The target is a primosomal protein N C-terminal domain-containing protein from a Thermoleophilaceae bacterium.

Target sequence: MHDADGFLEGELARREALGYPPFGHLIRVVCSSREAGPESLAAEAVRERIDAADATVLGPAPLFRLKGRERAQLVVKGRDRSSAIAAVRRAVESVAAERAHRGASYAVDVDPQ

Starting nanobody, numbered sequentially along the chain: QVQLQESGGGLVQAGGSLRLSCAASGSIESIDVLGWYRQAPGKLRELVAAIFDGTTPDYADSVKGRFTISRDNAKNTVYLQMNSLKAEDTAVYYCNALRFTSAGIHEYWGQGTQVTVSS

Folding the sequences together gives this model.
């Protein structure tokens, strides 16, 4: 039995995996505050409000201090661009509306696509 | 351009261990996140582990306590130590890198390495 069909199937599967990542859209959320603490708490709260079914969330992770502000970041990976953006916006708006987090500021960056 | 090459996959019996490696090359001065993802036949690609520089790694719940991600910045290499392997760990494992720039987030994928866990 020759193995030409098996070789071709393996090559096609590899090409499909390379060309069709399940996480097509990346969003970076940066939470910042003048004092240490609020940025990290806000980032944790934002992460908690993003449903795992809608996106994979990495972090929070600290960033170096910039322009006198402490910073923490999240990376959000979604398969559907509009759903991922909506999920992030809902989460950030929810956290930003809480008095417990009013010392934090938010920046949301979507990949250039 | 960042290029990623995985190695270390193979066939292993349940309960066994493997160590995956991913070497990064090209313009690599500012790789912000390195990670491992996996895709089993008929399933979506899923996070296994990711590590920001200087931080505690993130792990999928299904691998916590069994897998360890680490990076060696001098070699521009990320590792995944996989212990106590189970049949459900069978998948193609992909290395992933994220680079943050003023233009946005750039994502790079390796070509994948097969891990097969036999019972």
């Amino acid at each position: 039995m020759h193995d030409a069909d098996g070789f071709l199937e393996g090559e096609l599967a590899r090409r499909e995996a390379l060309g069709y990542p399940p996480f097509g859209h990346l969003i970076r959320v940066v939470c910042s505050s003048r004092e240490a603490g609020p940025e990290s708490l806000a980032a944790e709260a934002v992460r908690e409000r993003i449903d795992a079914a809608d996106a994979t969330v990495l972090g929070p992770a600290p960033l170096f201090r910039l322009k006198g502000r402490e910073r923490a970041q999240l990376v959000v990976k979604g398969r559907d661009r509009s759903s991922a953006i909506a999920a992030v916006r809902r989460a950030v708006e929810s956290v930003a509306a809480e008095r417990a987090h009013r010392g934090a500021s938010y920046a949301v960056d979507v990949d250039p696509q | 351009q960042v290029q990623l090459q995985e190695s270390g996959g193979g066939l292993v019996q349940a309960g066994g261990s493997l160590r995956l490696s991913c070497a990064a090359s090209g313009s690599i001065e500012s790789i912000d996140v390195l990670g491992w993802y996996r895709q089993a036949p008929g399933k979506l690609r899923e996070l296994v582990a990711a590590i920001f520089d200087g931080t505690t790694p993130d792990y999928a719940d299904s691998v916590k306590g069994r897998f360890t991600i680490s990076r060696d910045n001098a070699k521009n290499t990320v590792y995944l130590q996989m212990n106590s392997l189970k049949a459900e760990d069978t998948a193609v494992y992909y290395c992933n890198a994220l680079r943050f720039t003023s233009a946005g987030i750039h994502e790079y994928w390796g070509q994948g390495t097969q891990v097969t866990v036999s019972s």

All structures and outcomes here are predicted rather than measured, and real binding may differ.

## Mutant 1

The mutation p.Asp58Asn, in CDR2, leaves the binder's predicted hold about as it was. Asp58 forms a salt bridge with target Arg47 and a hydrogen bond to the backbone of target Gly59. Neutral asparagine keeps only the hydrogen bond, suggesting that the charge is dispensable. The starting design stays.

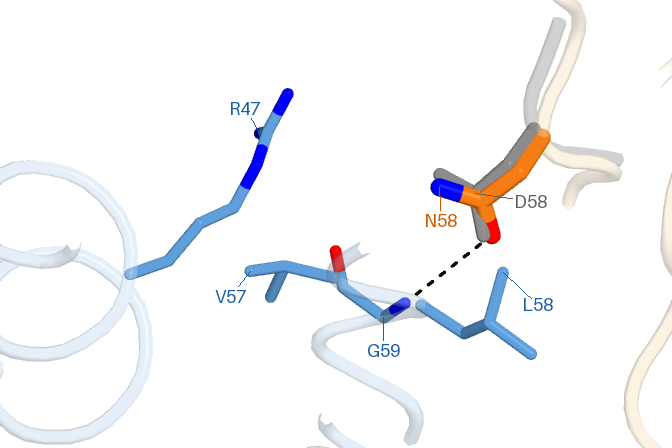
p.Asp58Asn (old side chain gray, new orange) with target Arg47 and Gly59 (blue). Dashes in these pictures mark polar contacts in a single prediction; some don't hold up in repeat predictions, and the text doesn't count them.

## Mutant 2

The predicted effect of p.Phe52Ile, also in CDR2, is much weaker engagement. Phe52 lies against target Leu58, Gly59, Ala61, Gln73 and Val75; with isoleucine, no reliable binding position emerges. A shorter, branched side chain probably cannot cover this patch as the flat ring does.

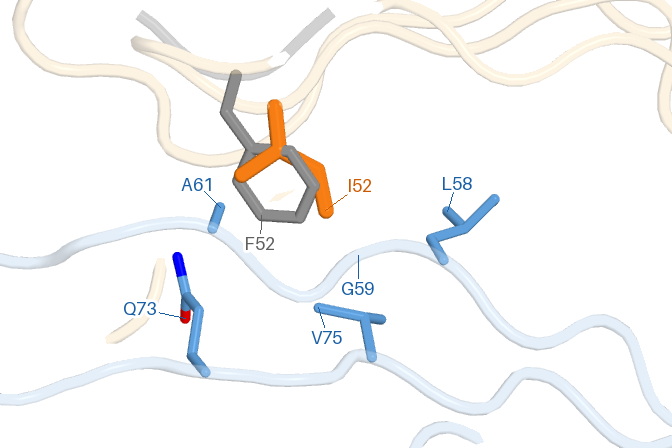
p.Phe52Ile with target Leu58, Gly59, Ala61, Gln73 and Val75.

## Mutant 3

For p.Leu98Ile, in CDR3, predicted affinity improves. Leucine touches target Leu26, Val75 and Lys77, whereas isoleucine touches only Leu26, and binder Ile105 loses target Arg28. These contacts do not explain the gain, though isoleucine's branching near the backbone may suit the local strand shape. This becomes the best design so far.

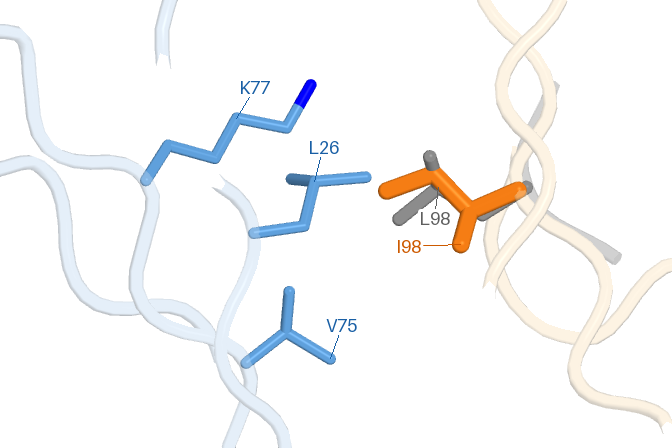
p.Leu98Ile with target Leu26, Val75 and Lys77.

## Mutant 4

The p.Asn96Asp form is expected to grip about as tightly as the best design so far. This CDR3 residue's hydrogen bond with target Lys77 becomes a salt bridge. The cost of stripping water from a charged group may cancel the added attraction. Asn96 stays.

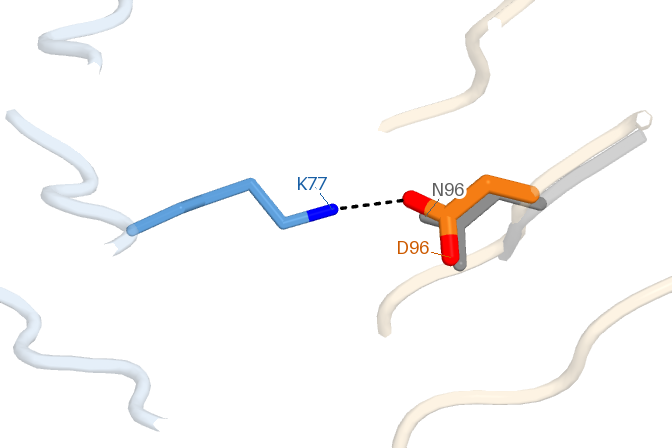
p.Asn96Asp with target Lys77.

## Mutant 5

With p.Phe100Asp in CDR3, the predicted hold loosens sharply. Phe100 rests on target Arg28 and Val75, while the mutant has no dependable placement. Aspartate could in principle pair with arginine, but the ring's broad nonpolar face seems to matter more.

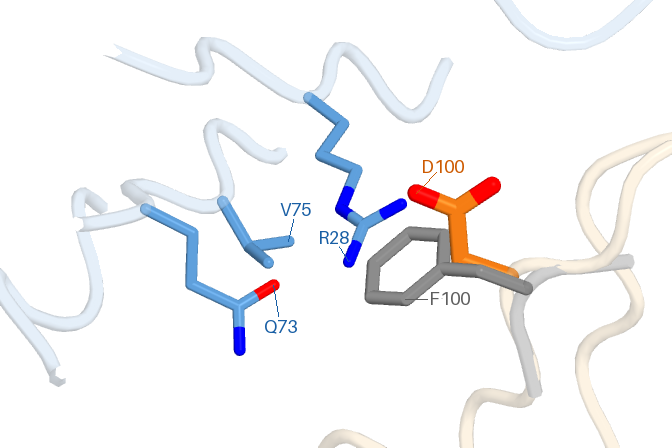
p.Phe100Asp, laid onto the earlier pose, with target Arg28, Gln73 and Val75.

## Mutant 6

In CDR2, p.Thr55Ile leaves the modelled hold essentially unchanged. Thr55 touches target Ala61 and Pro62. Isoleucine makes no lasting contact, but neighboring binder Thr56 picks up Ala61, so this edge of the interface appears adaptable. Thr55 is kept.

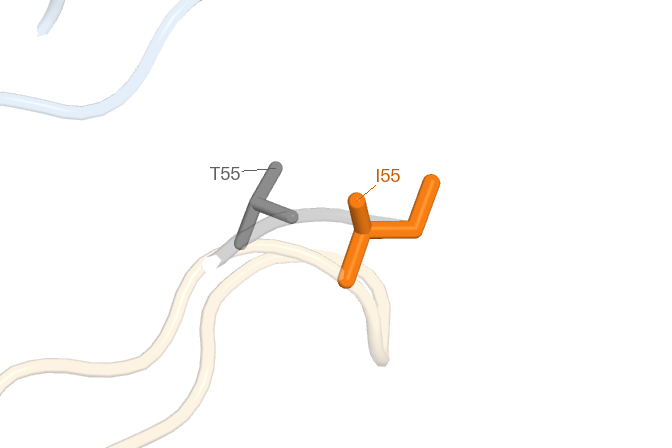
p.Thr55Ile, with the old binder laid onto the new pose and no target residue close enough to draw.

## Mutant 7

Predicted engagement falls far below the best design so far with p.Ile98Gly. The contact with target Leu26 disappears and the binder shifts position. Glycine has no side chain and frees the backbone, so it probably both leaves a gap and loosens CDR3.

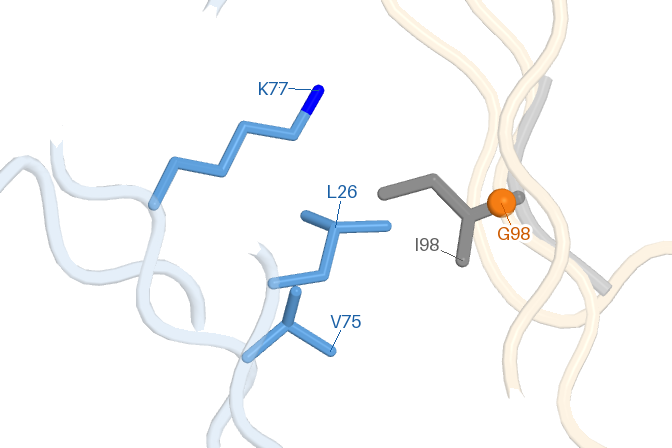
p.Ile98Gly with target Leu26, Val75 and Lys77.

## Mutant 8

For p.Phe100Ser, computed affinity declines steeply. Serine hydrogen-bonds to target Arg28 but gives up the ring's packing there and on Val75. Binder Leu44, Ile105 and His106 gain contacts with target Ala17, Arg28 and Pro112, respectively, yet these apparently cannot replace the ring.

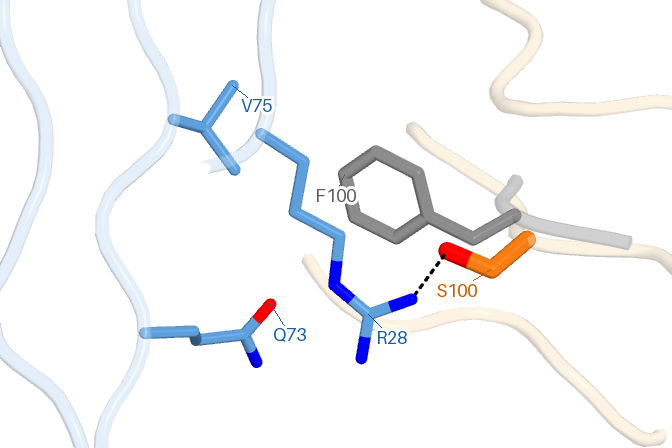
p.Phe100Ser with target Arg28, Gln73 and Val75.

## Mutant 9

The p.Asn96Lys form is predicted to grip far less tightly. Where asparagine hydrogen-bonds to target Lys77, lysine yields no trustworthy complex. Since aspartate is tolerated here, the likely problem is a long, positive side chain crowding and repelling the target's lysine.

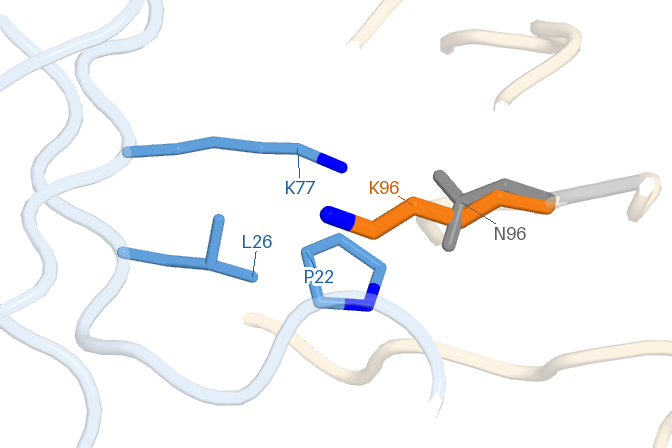
p.Asn96Lys, laid onto the earlier pose, with target Pro22, Leu26 and Lys77.

## Mutant 10

When p.Ile98Gln is present, the hold is expected to loosen greatly. Isoleucine sits against target Leu26, but with glutamine the binder finds no convincing position. A polar amide is probably poorly satisfied among nonpolar neighbors that offer it no hydrogen bonds.

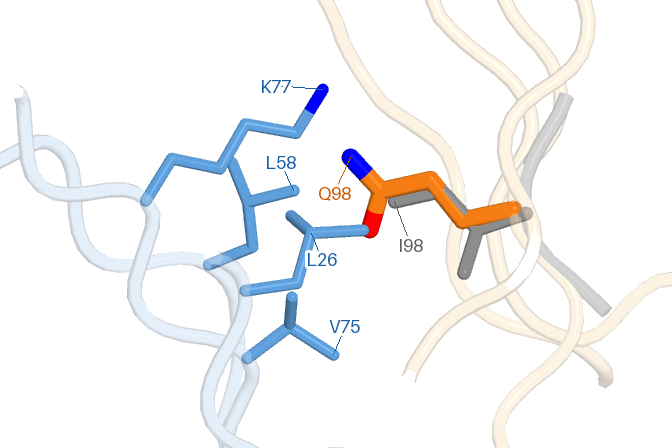
p.Ile98Gln, laid onto the earlier pose, with target Leu26, Leu58, Val75 and Lys77.

## Mutant 11

The mutation p.Asp58Ser leaves the predicted hold looser than in the best design so far. Serine loses the salt bridge to target Arg47 and only grazes target Gly59. Asparagine also loses the bridge, without penalty, which points to the Gly59 backbone hydrogen bond as the more valuable interaction.

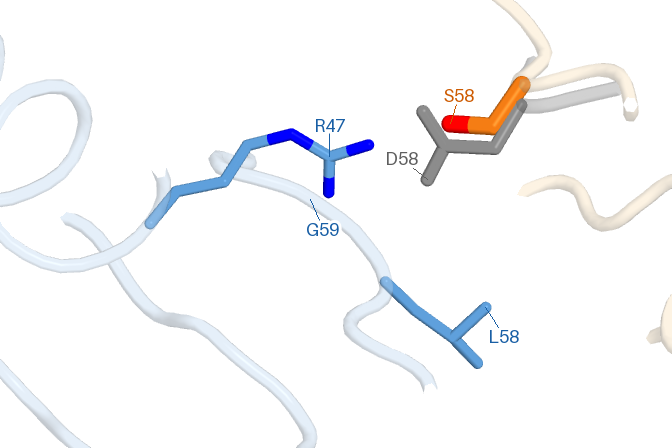
p.Asp58Ser with target Arg47, Leu58 and Gly59.

## Mutant 12

With p.Ile105Phe, in CDR3, modelled engagement is comparable to the best design so far. The ring keeps isoleucine's contacts with target Leu26, Val110 and Asp111 and adds Arg28 and Asp109, while binder Glu107 loses target Leu26. There seems to be room for bulk but little reward. Ile105 stays.

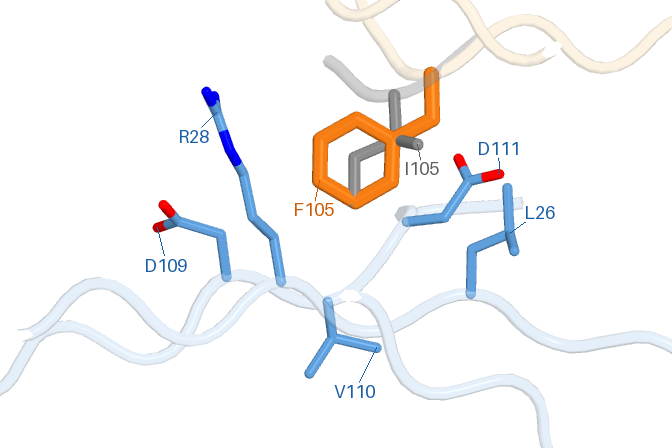
p.Ile105Phe with target Leu26, Arg28, Asp109, Val110 and Asp111.

## Mutant 13

For p.Phe52Asn, predicted affinity drops heavily. The ring's packing, from target Leu58 across to Val75, gives way to an uncertain placement of the whole binder. Asparagine is small and polar, probably a poor cover for this largely nonpolar surface.

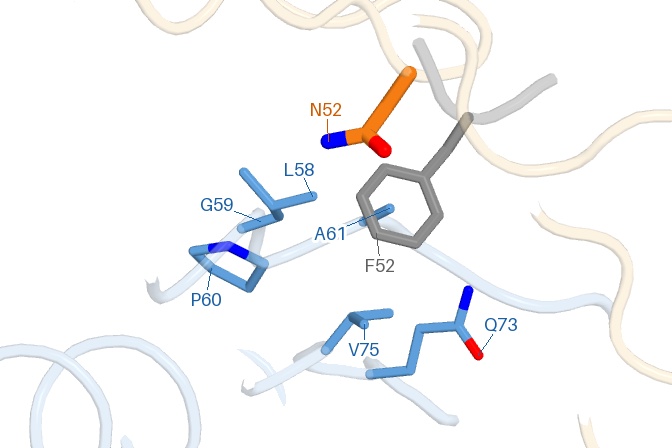
p.Phe52Asn with target Leu58, Gly59, Ala61, Gln73 and Val75.

## Mutant 14

The p.Phe52Tyr form grips much less tightly in the prediction. Tyrosine still meets target Leu58, Gly59 and Ala61, but loses Gln73 and Val75. Its only addition is a hydroxyl, which may not fit where the ring's tip sits. Being aromatic is apparently not enough.

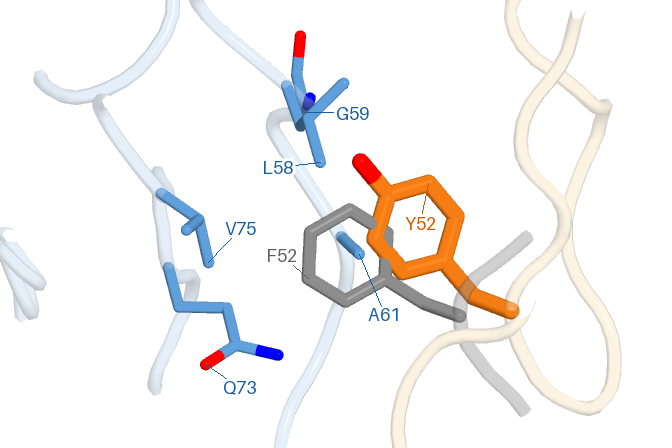
p.Phe52Tyr with target Leu58, Gly59, Ala61, Gln73 and Val75.

## Mutant 15

Given p.Ile98Phe, the computed hold loosens markedly. The ring trades target Leu26 for Leu58, Val75 and Lys77, and binder framework residue Tyr37 stops packing against Lys77. Phenylalanine is probably too bulky here, disturbing a neighbor even as it touches more of the target.

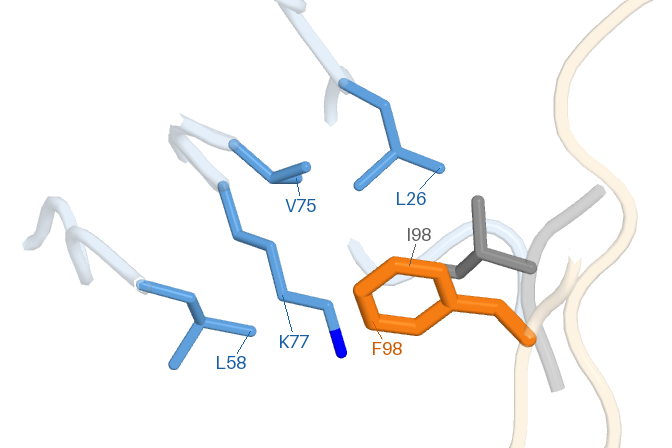
p.Ile98Phe with target Leu26, Leu58, Val75 and Lys77.

## Mutant 16

The mutation p.Ile98Ala leaves the predicted hold looser, though less drastically than glycine does. Alanine's methyl group only brushes target Leu26, where isoleucine packs against it. Taken together, the substitutions here suggest a need for a medium-sized aliphatic side chain.

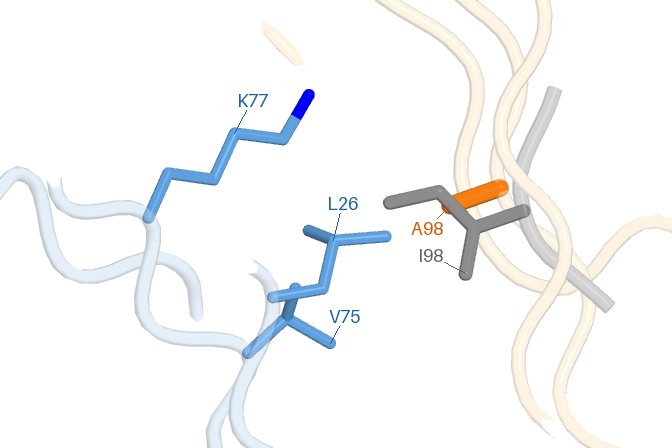
p.Ile98Ala with target Leu26, Val75 and Lys77.

## Mutant 17

Expected engagement is reduced by p.Asp58Leu. The new leucine packs against the target's own Leu58 but cannot bond with target Arg47 or the Gly59 backbone. As with serine, the missing backbone hydrogen bond is the likely cost, and nonpolar contact does not repay it.

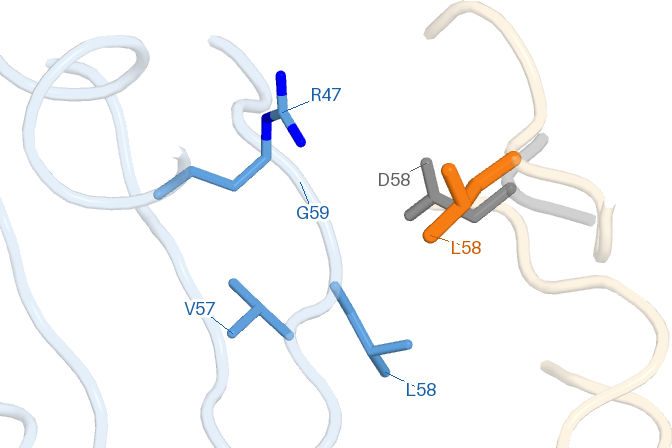
p.Asp58Leu with target Arg47, Val57, Leu58 and Gly59.

## Mutant 18

For p.Pro57Ala, in CDR2, predicted affinity improves over the best design so far. Neither proline nor alanine makes persistent target contact. Nearby, binder Thr55 releases target Ala61 and Pro62, binder Thr56 takes up Ala61, and binder Asp58 gains packing on target Leu58. Removing proline's backbone constraint may let the loop settle more favorably. The mutation is kept.

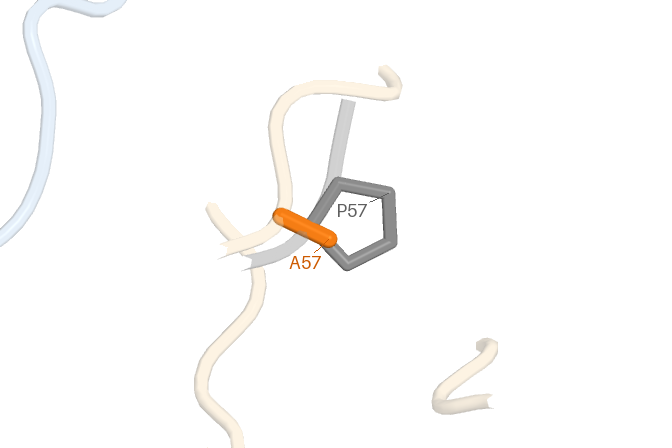
p.Pro57Ala, with no target residue close enough to draw.

## What the predictions favor

The best design overall carries p.Pro57Ala + p.Leu98Ile. It is predicted to bind far better than the start, with a confidently modelled interface.

Final sequence: QVQLQESGGGLVQAGGSLRLSCAASGSIESIDVLGWYRQAPGKLRELVAAIFDGTTADYADSVKGRFTISRDNAKNTVYLQMNSLKAEDTAVYYCNAIRFTSAGIHEYWGQGTQVTVSS

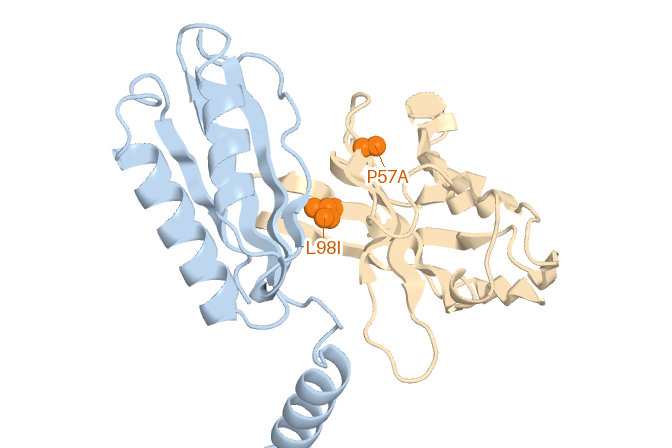
The final complex, target pale blue and binder pale orange, with Ala57 and Ile98 as orange spheres.

The predictions favor closely fitted nonpolar side chains at three binder positions: phenylalanine at 52 over target Leu58 and Val75, isoleucine at 98 against target Leu26, and phenylalanine at 100 on target Arg28 and Val75.

Among the polar contacts, binder position 58 does best with aspartate or asparagine, which hydrogen-bond to the target's Gly59 backbone. Position 96 accepts the same pair opposite target Lys77, a residue also engaged by binder Tyr37 and Glu107, neither of which is varied here. Alanine is preferred to proline at binder position 57, while 55 and 105 tolerate the substitutions tried.

The predictions argue against replacing Phe52, even with tyrosine; against small polar residues at 100; against tiny, polar or aromatic residues at 98; against serine or leucine at 58; and against a positive charge facing target Lys77.